# Substitutions in a minibinder against a SUKH-3 immunity protein

The binder covered a patch of hydrophobic strand and helix residues on the SUKH-3 immunity protein of Actinokineospora globicatena. Loops around the patch presented tryptophans, prolines and exposed backbone.

Target sequence: MRESYVWAPQTFEVLRAVGWTSDRAVDTARWEAEIGAGGFTIGDPTFEPTRRFLAEFGDLEVDDHGPGIPKGCIWFTIAPLAIWRRAASAVRTAERLGVNQVYPIGHVQGHAILVMSDEGEVYVDWGPGHANLGSEREAIARLIQGDPVSVFNPRPS

Starting binder, 66 residues: SRIERALRLLRFAAWILKPEGATIDYSVEPGPDGERIVIRLHSPEPNPRAERIFRSFQRQVREIMQ

The predicted pose of the binder on its target:
Amino acid sequence: MRESYVWAPQTFEVLRAVGWTSDRAVDTARWEAEIGAGGFTIGDPTFEPTRRFLAEFGDLEVDDHGPGIPKGCIWFTIAPLAIWRRAASAVRTAERLGVNQVYPIGHVQGHAILVMSDEGEVYVDWGPGHANLGSEREAIARLIQGDPVSVFNPRPS
Amino acid sequence: SRIERALRLLRFAAWILKPEGATIDYSVEPGPDGERIVIRLHSPEPNPRAERIFRSFQRQVREIMQ
Repeated sequence: MRESYVWAPQTFEVLRAVGWTSDRAVDTARWEAEIGAGGFTIGDPTFEPTRRFLAEFGDLEVDDHGPGIPKGCIWFTIAPLAIWRRAASAVRTAERLGVNQVYPIGHVQGHAILVMSDEGEVYVDWGPGHANLGSEREAIARLIQGDPVSVFNPRPS
Repeated sequence: SRIERALRLLRFAAWILKPEGATIDYSVEPGPDGERIVIRLHSPEPNPRAERIFRSFQRQVREIMQ
């Protein structure tokens, strides 16, 4: 079941420009095959928030420059297939976050990975630290708008 | 380019540092092996958390520029 979310007008225009629609539901089969081949459990409820998120946002990319792009926008891609090697530490990441499971869902242009927990929260993880971006649509909005995030556990040195 | 990738990383770092009230300043300078990026952290008060975050990104910038 998709949560209702009111986009800020500029954020909505950015999403429309990259191909988002309110009823978007793309085929997730190839991502599921790749994630499963990577050893993640995809056949139970822990994967459902990720499946739903990829159906709505998969293959979307938001560039951090161009007409109508908010000044603080973070360049991100929703494409789990290219980045999941770094998710080899997914078990450790899930433990640090206090969640059962995390799944790869994309990346911030070569700097960080985006993961989703079994409860539908999106995190950005750049190695030394990570931050909670909120639930599905909230996280997308935060990235596009460049809204502040709370950083967890930045590692010394 | 390496410069372009480094500048995008600094935008990301600036975003991560917003809640700390800290900012990053940089300059691109010529050097013996090509362009260099010098970066500095600015914080109105001493902030060890912001400094740890900054040092982590500083290391990544150096790796990009190698």

The binder's first helix lay across target Trp75, His111, Trp126 and Leu143, while its second reached target Pro128 and Val151. All structures and outcomes came from prediction, and none was measured. Each step was built on and compared with the reference, the best design up to that point.

## 1. L9Y and S56N

Predicted affinity fell with L9Y and S56N. In the first helix, Tyr9 still lay against target His111 but lacked Leu9's backbone hydrogen bond to it. Asn56, in the second helix, touched target Pro128 as serine had, and binder Pro19 lost target Val149. The starting design remained the reference.

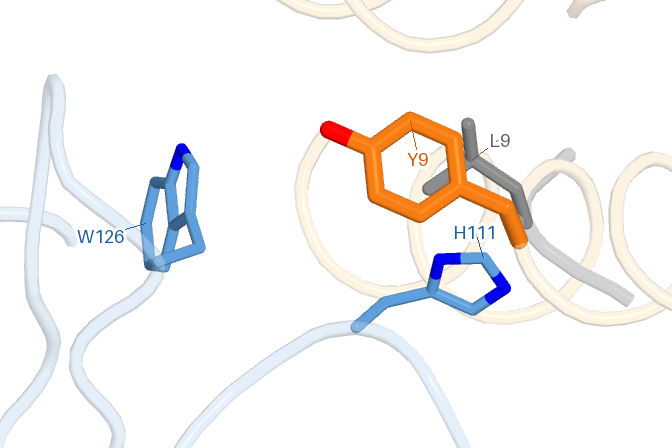
L9Y beside target His111 and Trp126, with the old side chain gray, the new one orange and target residues blue. In every panel, a dashed line is a polar contact in that particular model; some don't hold up in repeat predictions, and the text doesn't count them.

## 2. K18S and R49W

The pair K18S and R49W ranked far worse. First-helix Lys18 had hydrogen-bonded to the backbone of target Gly146 and rested on Pro148, whereas serine only grazed that proline. Second-helix Trp49 packed against target Val151 and Asn153 without arginine's bond to the Val151 backbone. Either lost bond could have contributed.

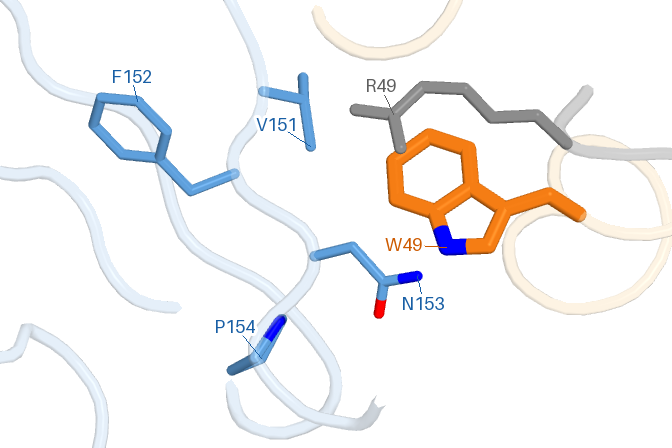
R49W near target Val151, Asn153 and Pro154.

## 3. R11W and K18S

Combining R11W with K18S left the ranking about level. First-helix Arg11 gave up a salt bridge to target Asp64 and a hydrogen bond to the Lys71 backbone, and tryptophan settled on target Cys73 instead. Ser18 again lacked lysine's hydrogen bond. The contacts did not explain why these losses were tolerated.

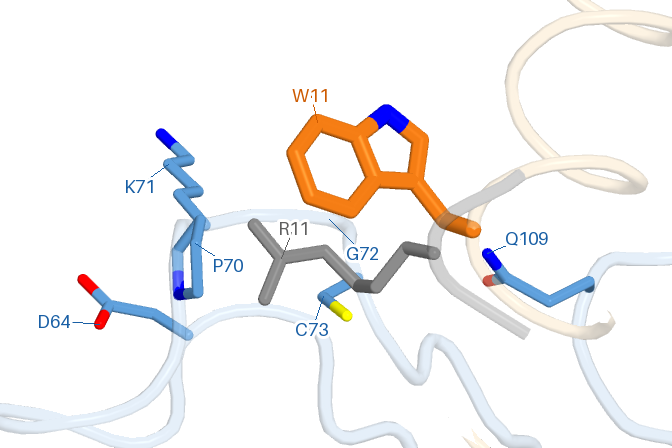
R11W with target Asp64, Lys71 and Cys73.

## 4. R8Y and R11W

With R8Y and R11W, predicted affinity fell sharply. Arg8, in the first helix, had leaned on target Trp75. Tyrosine kept that contact, bonded to the Trp75 backbone and reached target His65, Val108 and Gln109. Trp11 traded arginine's polar bonds for contact with target His65. Broader contact did not make a better design here.

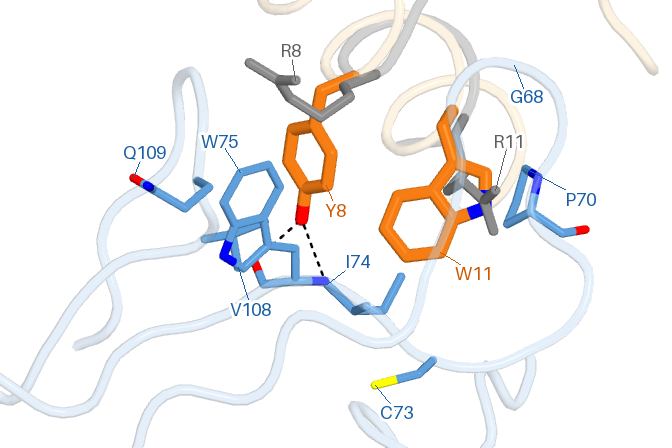
R8Y and R11W among target Cys73, Trp75, Val108 and Gln109.

## 5. R49K and F57L

R49K together with F57L ranked far worse. Lys49 preserved the bond to the backbone of target Val151, but second-helix Leu57 lost phenylalanine's packing against target Trp126. Binder Lys18 and Pro19 also came off target Pro148. Loss of the aromatic pairing was a plausible cause, although neither substitution was tested alone.

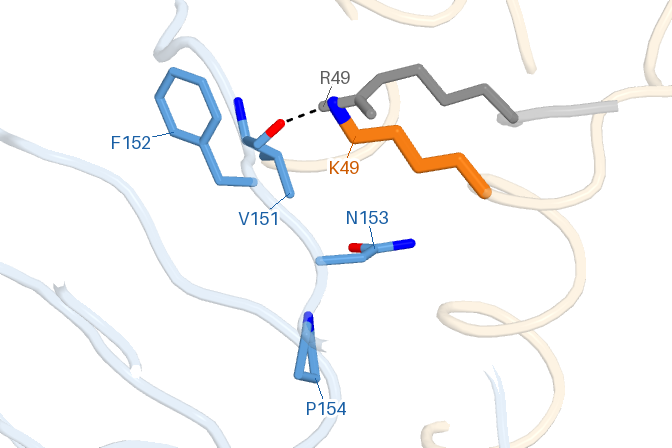
R49K alongside target Val151 through Pro154.

## 6. W15N and F57I

A large fall in predicted affinity followed W15N and F57I. First-helix Trp15 had nestled among target Ile74, Leu133, Leu143, Gly146 and Val149 while bonding to the Asp147 backbone, and Phe57 had met target Trp126. The variant could not be placed reliably. Small, polar asparagine probably suited the hydrophobic pocket poorly, but both aromatic residues were removed at once.

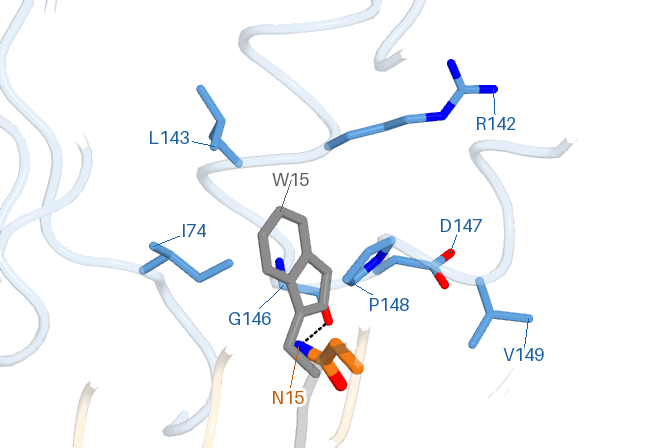
W15N with target Ile74, Leu143, Asp147 and Val149.

## 7. R11M

On its own, R11M ranked worse. Methionine only brushed target Asp64 and Gln109, and could supply neither arginine's salt bridge nor its bond to the target backbone. That loss was at most a partial explanation, since the variant in step 3 had shed the same bonds and stayed level.

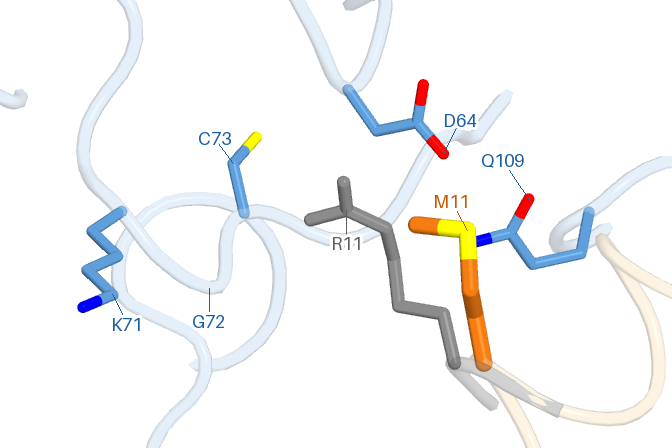
R11M near target Asp64, Lys71 and Gln109.

## 8. R8N

Predicted affinity rose with R8N. Asparagine retained arginine's contact with target Trp75 and added Gln109. A compact, neutral amide may have fitted this spot better. Reaching Gln109 was no guarantee, as bulky tyrosine had also done so in step 4. R8N was carried into the new reference.

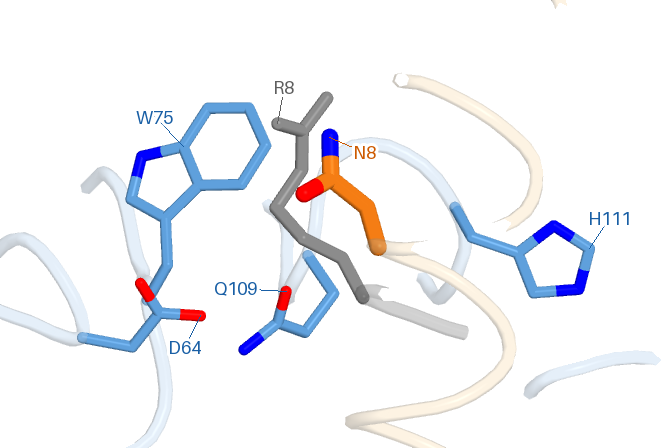
R8N beside target Trp75 and Gln109.

## 9. F12L and Q60R

The design bearing F12L and Q60R ranked better. First-helix Phe12 had touched target Val108, Gln109, His111, Ala112, Val124 and Trp126, of which leucine kept only Gln109. In the second helix, Gln60's hydrogen bond to target His111 gave way to one from Arg60 to the Trp126 backbone. Binder Arg5 gained a backbone hydrogen bond to target His111.

The new bonds may have outweighed the lost packing, but credit could not be divided between the substitutions. Both joined R8N in the reference.

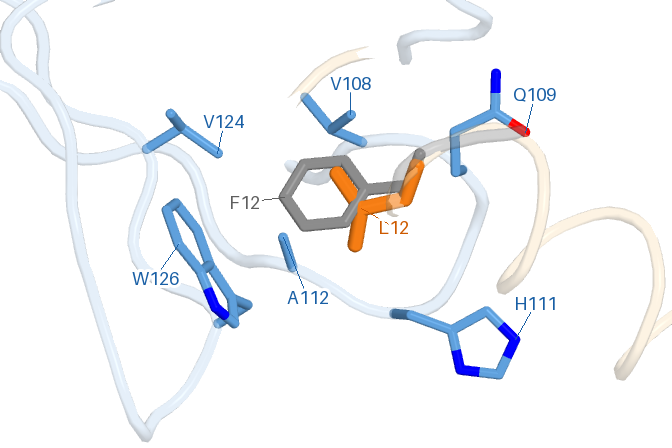
F12L among target Val108, Gln109, Ala112, Val124 and Trp126.

## 10. L9I and I53K

Adding L9I and I53K made predicted affinity fall. Ile9 stayed on target His111, and second-helix Lys53 reached target Val151, where isoleucine had made no lasting contact. However, binder Arg49 lost its bond to the Val151 backbone and Arg5 its bond to His111, perhaps costing more than the new packing returned.

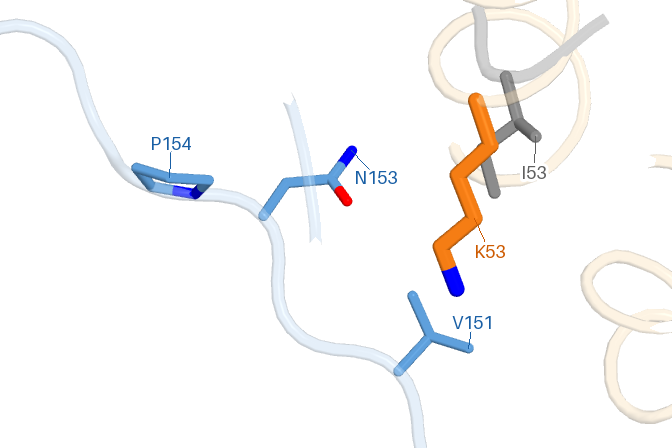
I53K facing target Val151, Asn153 and Pro154.

## 11. S56V

The single substitution S56V ranked worse. Valine packed against target Pro128, which serine had only skimmed in this reference. Binder Asn8 and Leu12 gained contacts too, but Ile16 and Arg49 both lost their hold on target Val151. The branched side chain may have shifted how the helices sat.

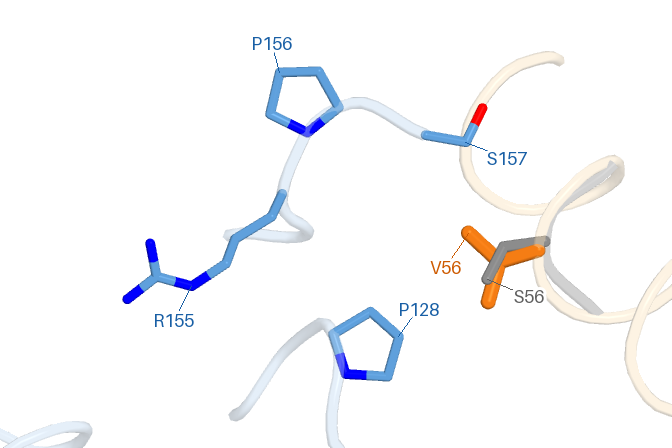
S56V with target Pro128, Arg155 and Pro156.

## 12. R11S and K18R

Predicted affinity hardly moved with R11S and K18R. Ser11 lost the salt bridge to target Asp64. Arg18 kept lysine's bond to the backbone of target Gly146 and added one to Gly72, while leaving Pro148. Gains and losses may have cancelled, and neither substitution was retained.

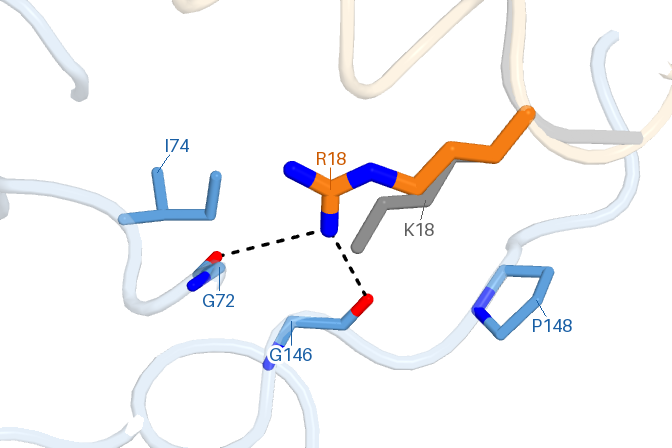
K18R near target Gly72, Gly146 and Pro148.

## 13. R52F

R52F ranked about the same as the reference and was not kept. Arg52, in the second helix, had rested on target Pro156, and phenylalanine touched both Pro156 and Arg155. The extra packing apparently counted for little.

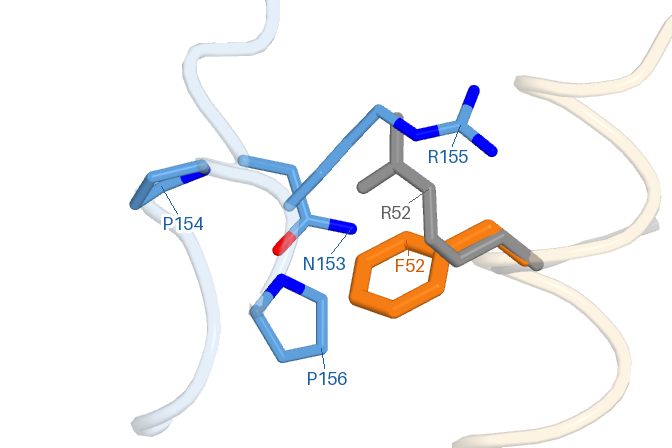
R52F alongside target Asn153 through Pro156.

## 14. L9H

After L9H, predicted affinity fell steeply. Histidine met target His111 as leucine had, but contacts nearby rearranged. Despite some gains, binder Asn8 lost target Trp75, Leu12 lost target Gln109 and Trp15 lost target Val124. A polar ring in place of leucine seemed to disturb the seating of the first helix.

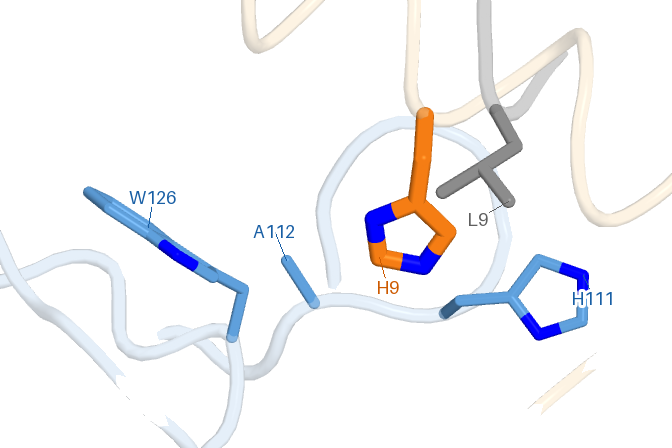
L9H beside target His111, Ala112 and Trp126.

## 15. R49Y and F57Y

The variant with R49Y and F57Y ranked far worse. Tyr49 lay against target Asn153 without arginine's bond to the Val151 backbone. Tyr57 scarcely reached target Trp126, phenylalanine's packing partner, and binder Trp15, Ile16 and Pro19 also lost contacts. Either substitution could have loosened the modelled interface.

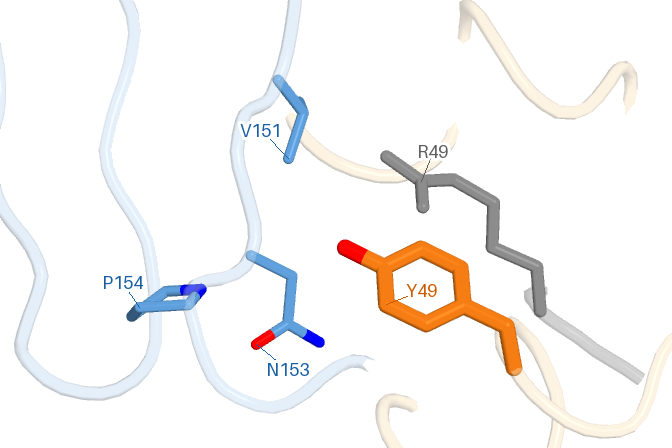
R49Y with target Val151, Asn153 and Pro154.

## 16. L9Q and R60H

L9Q paired with R60H brought a large fall in predicted affinity. Leu9 had packed against target His111, and Arg60 had bonded to the backbone of target Trp126. No dependable arrangement emerged for the variant, so its contacts could not explain the result.

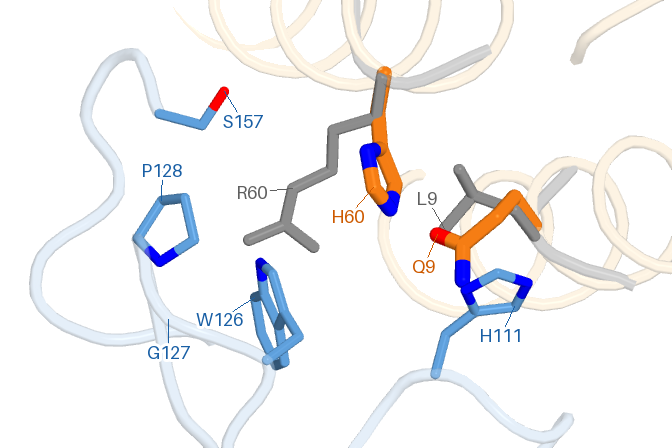
R60H and L9Q laid onto the reference pose, near target His111, Trp126 and Pro128.

## The final design and the target's preferences

The best design was the reference set in step 9, carrying R8N, F12L and Q60R. It ranked better than the start, and its interface was predicted with confidence.

Final binder: SRIERALNLLRLAAWILKPEGATIDYSVEPGPDGERIVIRLHSPEPNPRAERIFRSFQRRVREIMQ

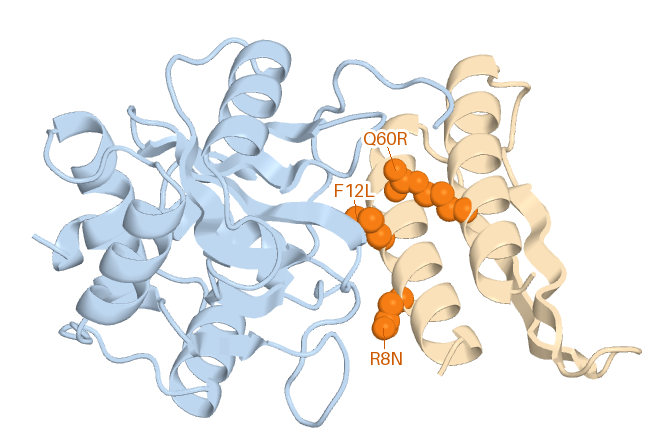
The final complex, with the target pale blue, the binder pale orange and side chains that differ from the start as orange spheres.

On the binder's first helix, the predictions favored Asn8 against target Trp75 and Gln109, and Leu9 on target His111. The best design also kept Trp15 in the hydrophobic pocket. On the second helix, they favored Arg49 bonding to the backbone of target Val151 and Phe57 against target Trp126. Positions 15, 49 and 57 were changed only in pairs, so their individual importance was inferred. Likewise, Leu12 and Arg60 were supported only as a combination.

Binder position 52 accepted phenylalanine, and positions 11 and 18 tolerated some paired changes, though methionine alone at 11 ranked worse. The predictions argued against valine at 56 and against every variant that replaced Leu9, Trp15, Arg49 or Phe57, even with a similar residue. Overall, they favored hydrophobic anchors flanked by long side chains that donate hydrogen bonds to the target's loop backbone, and did not reward extra packing gained at the expense of those bonds.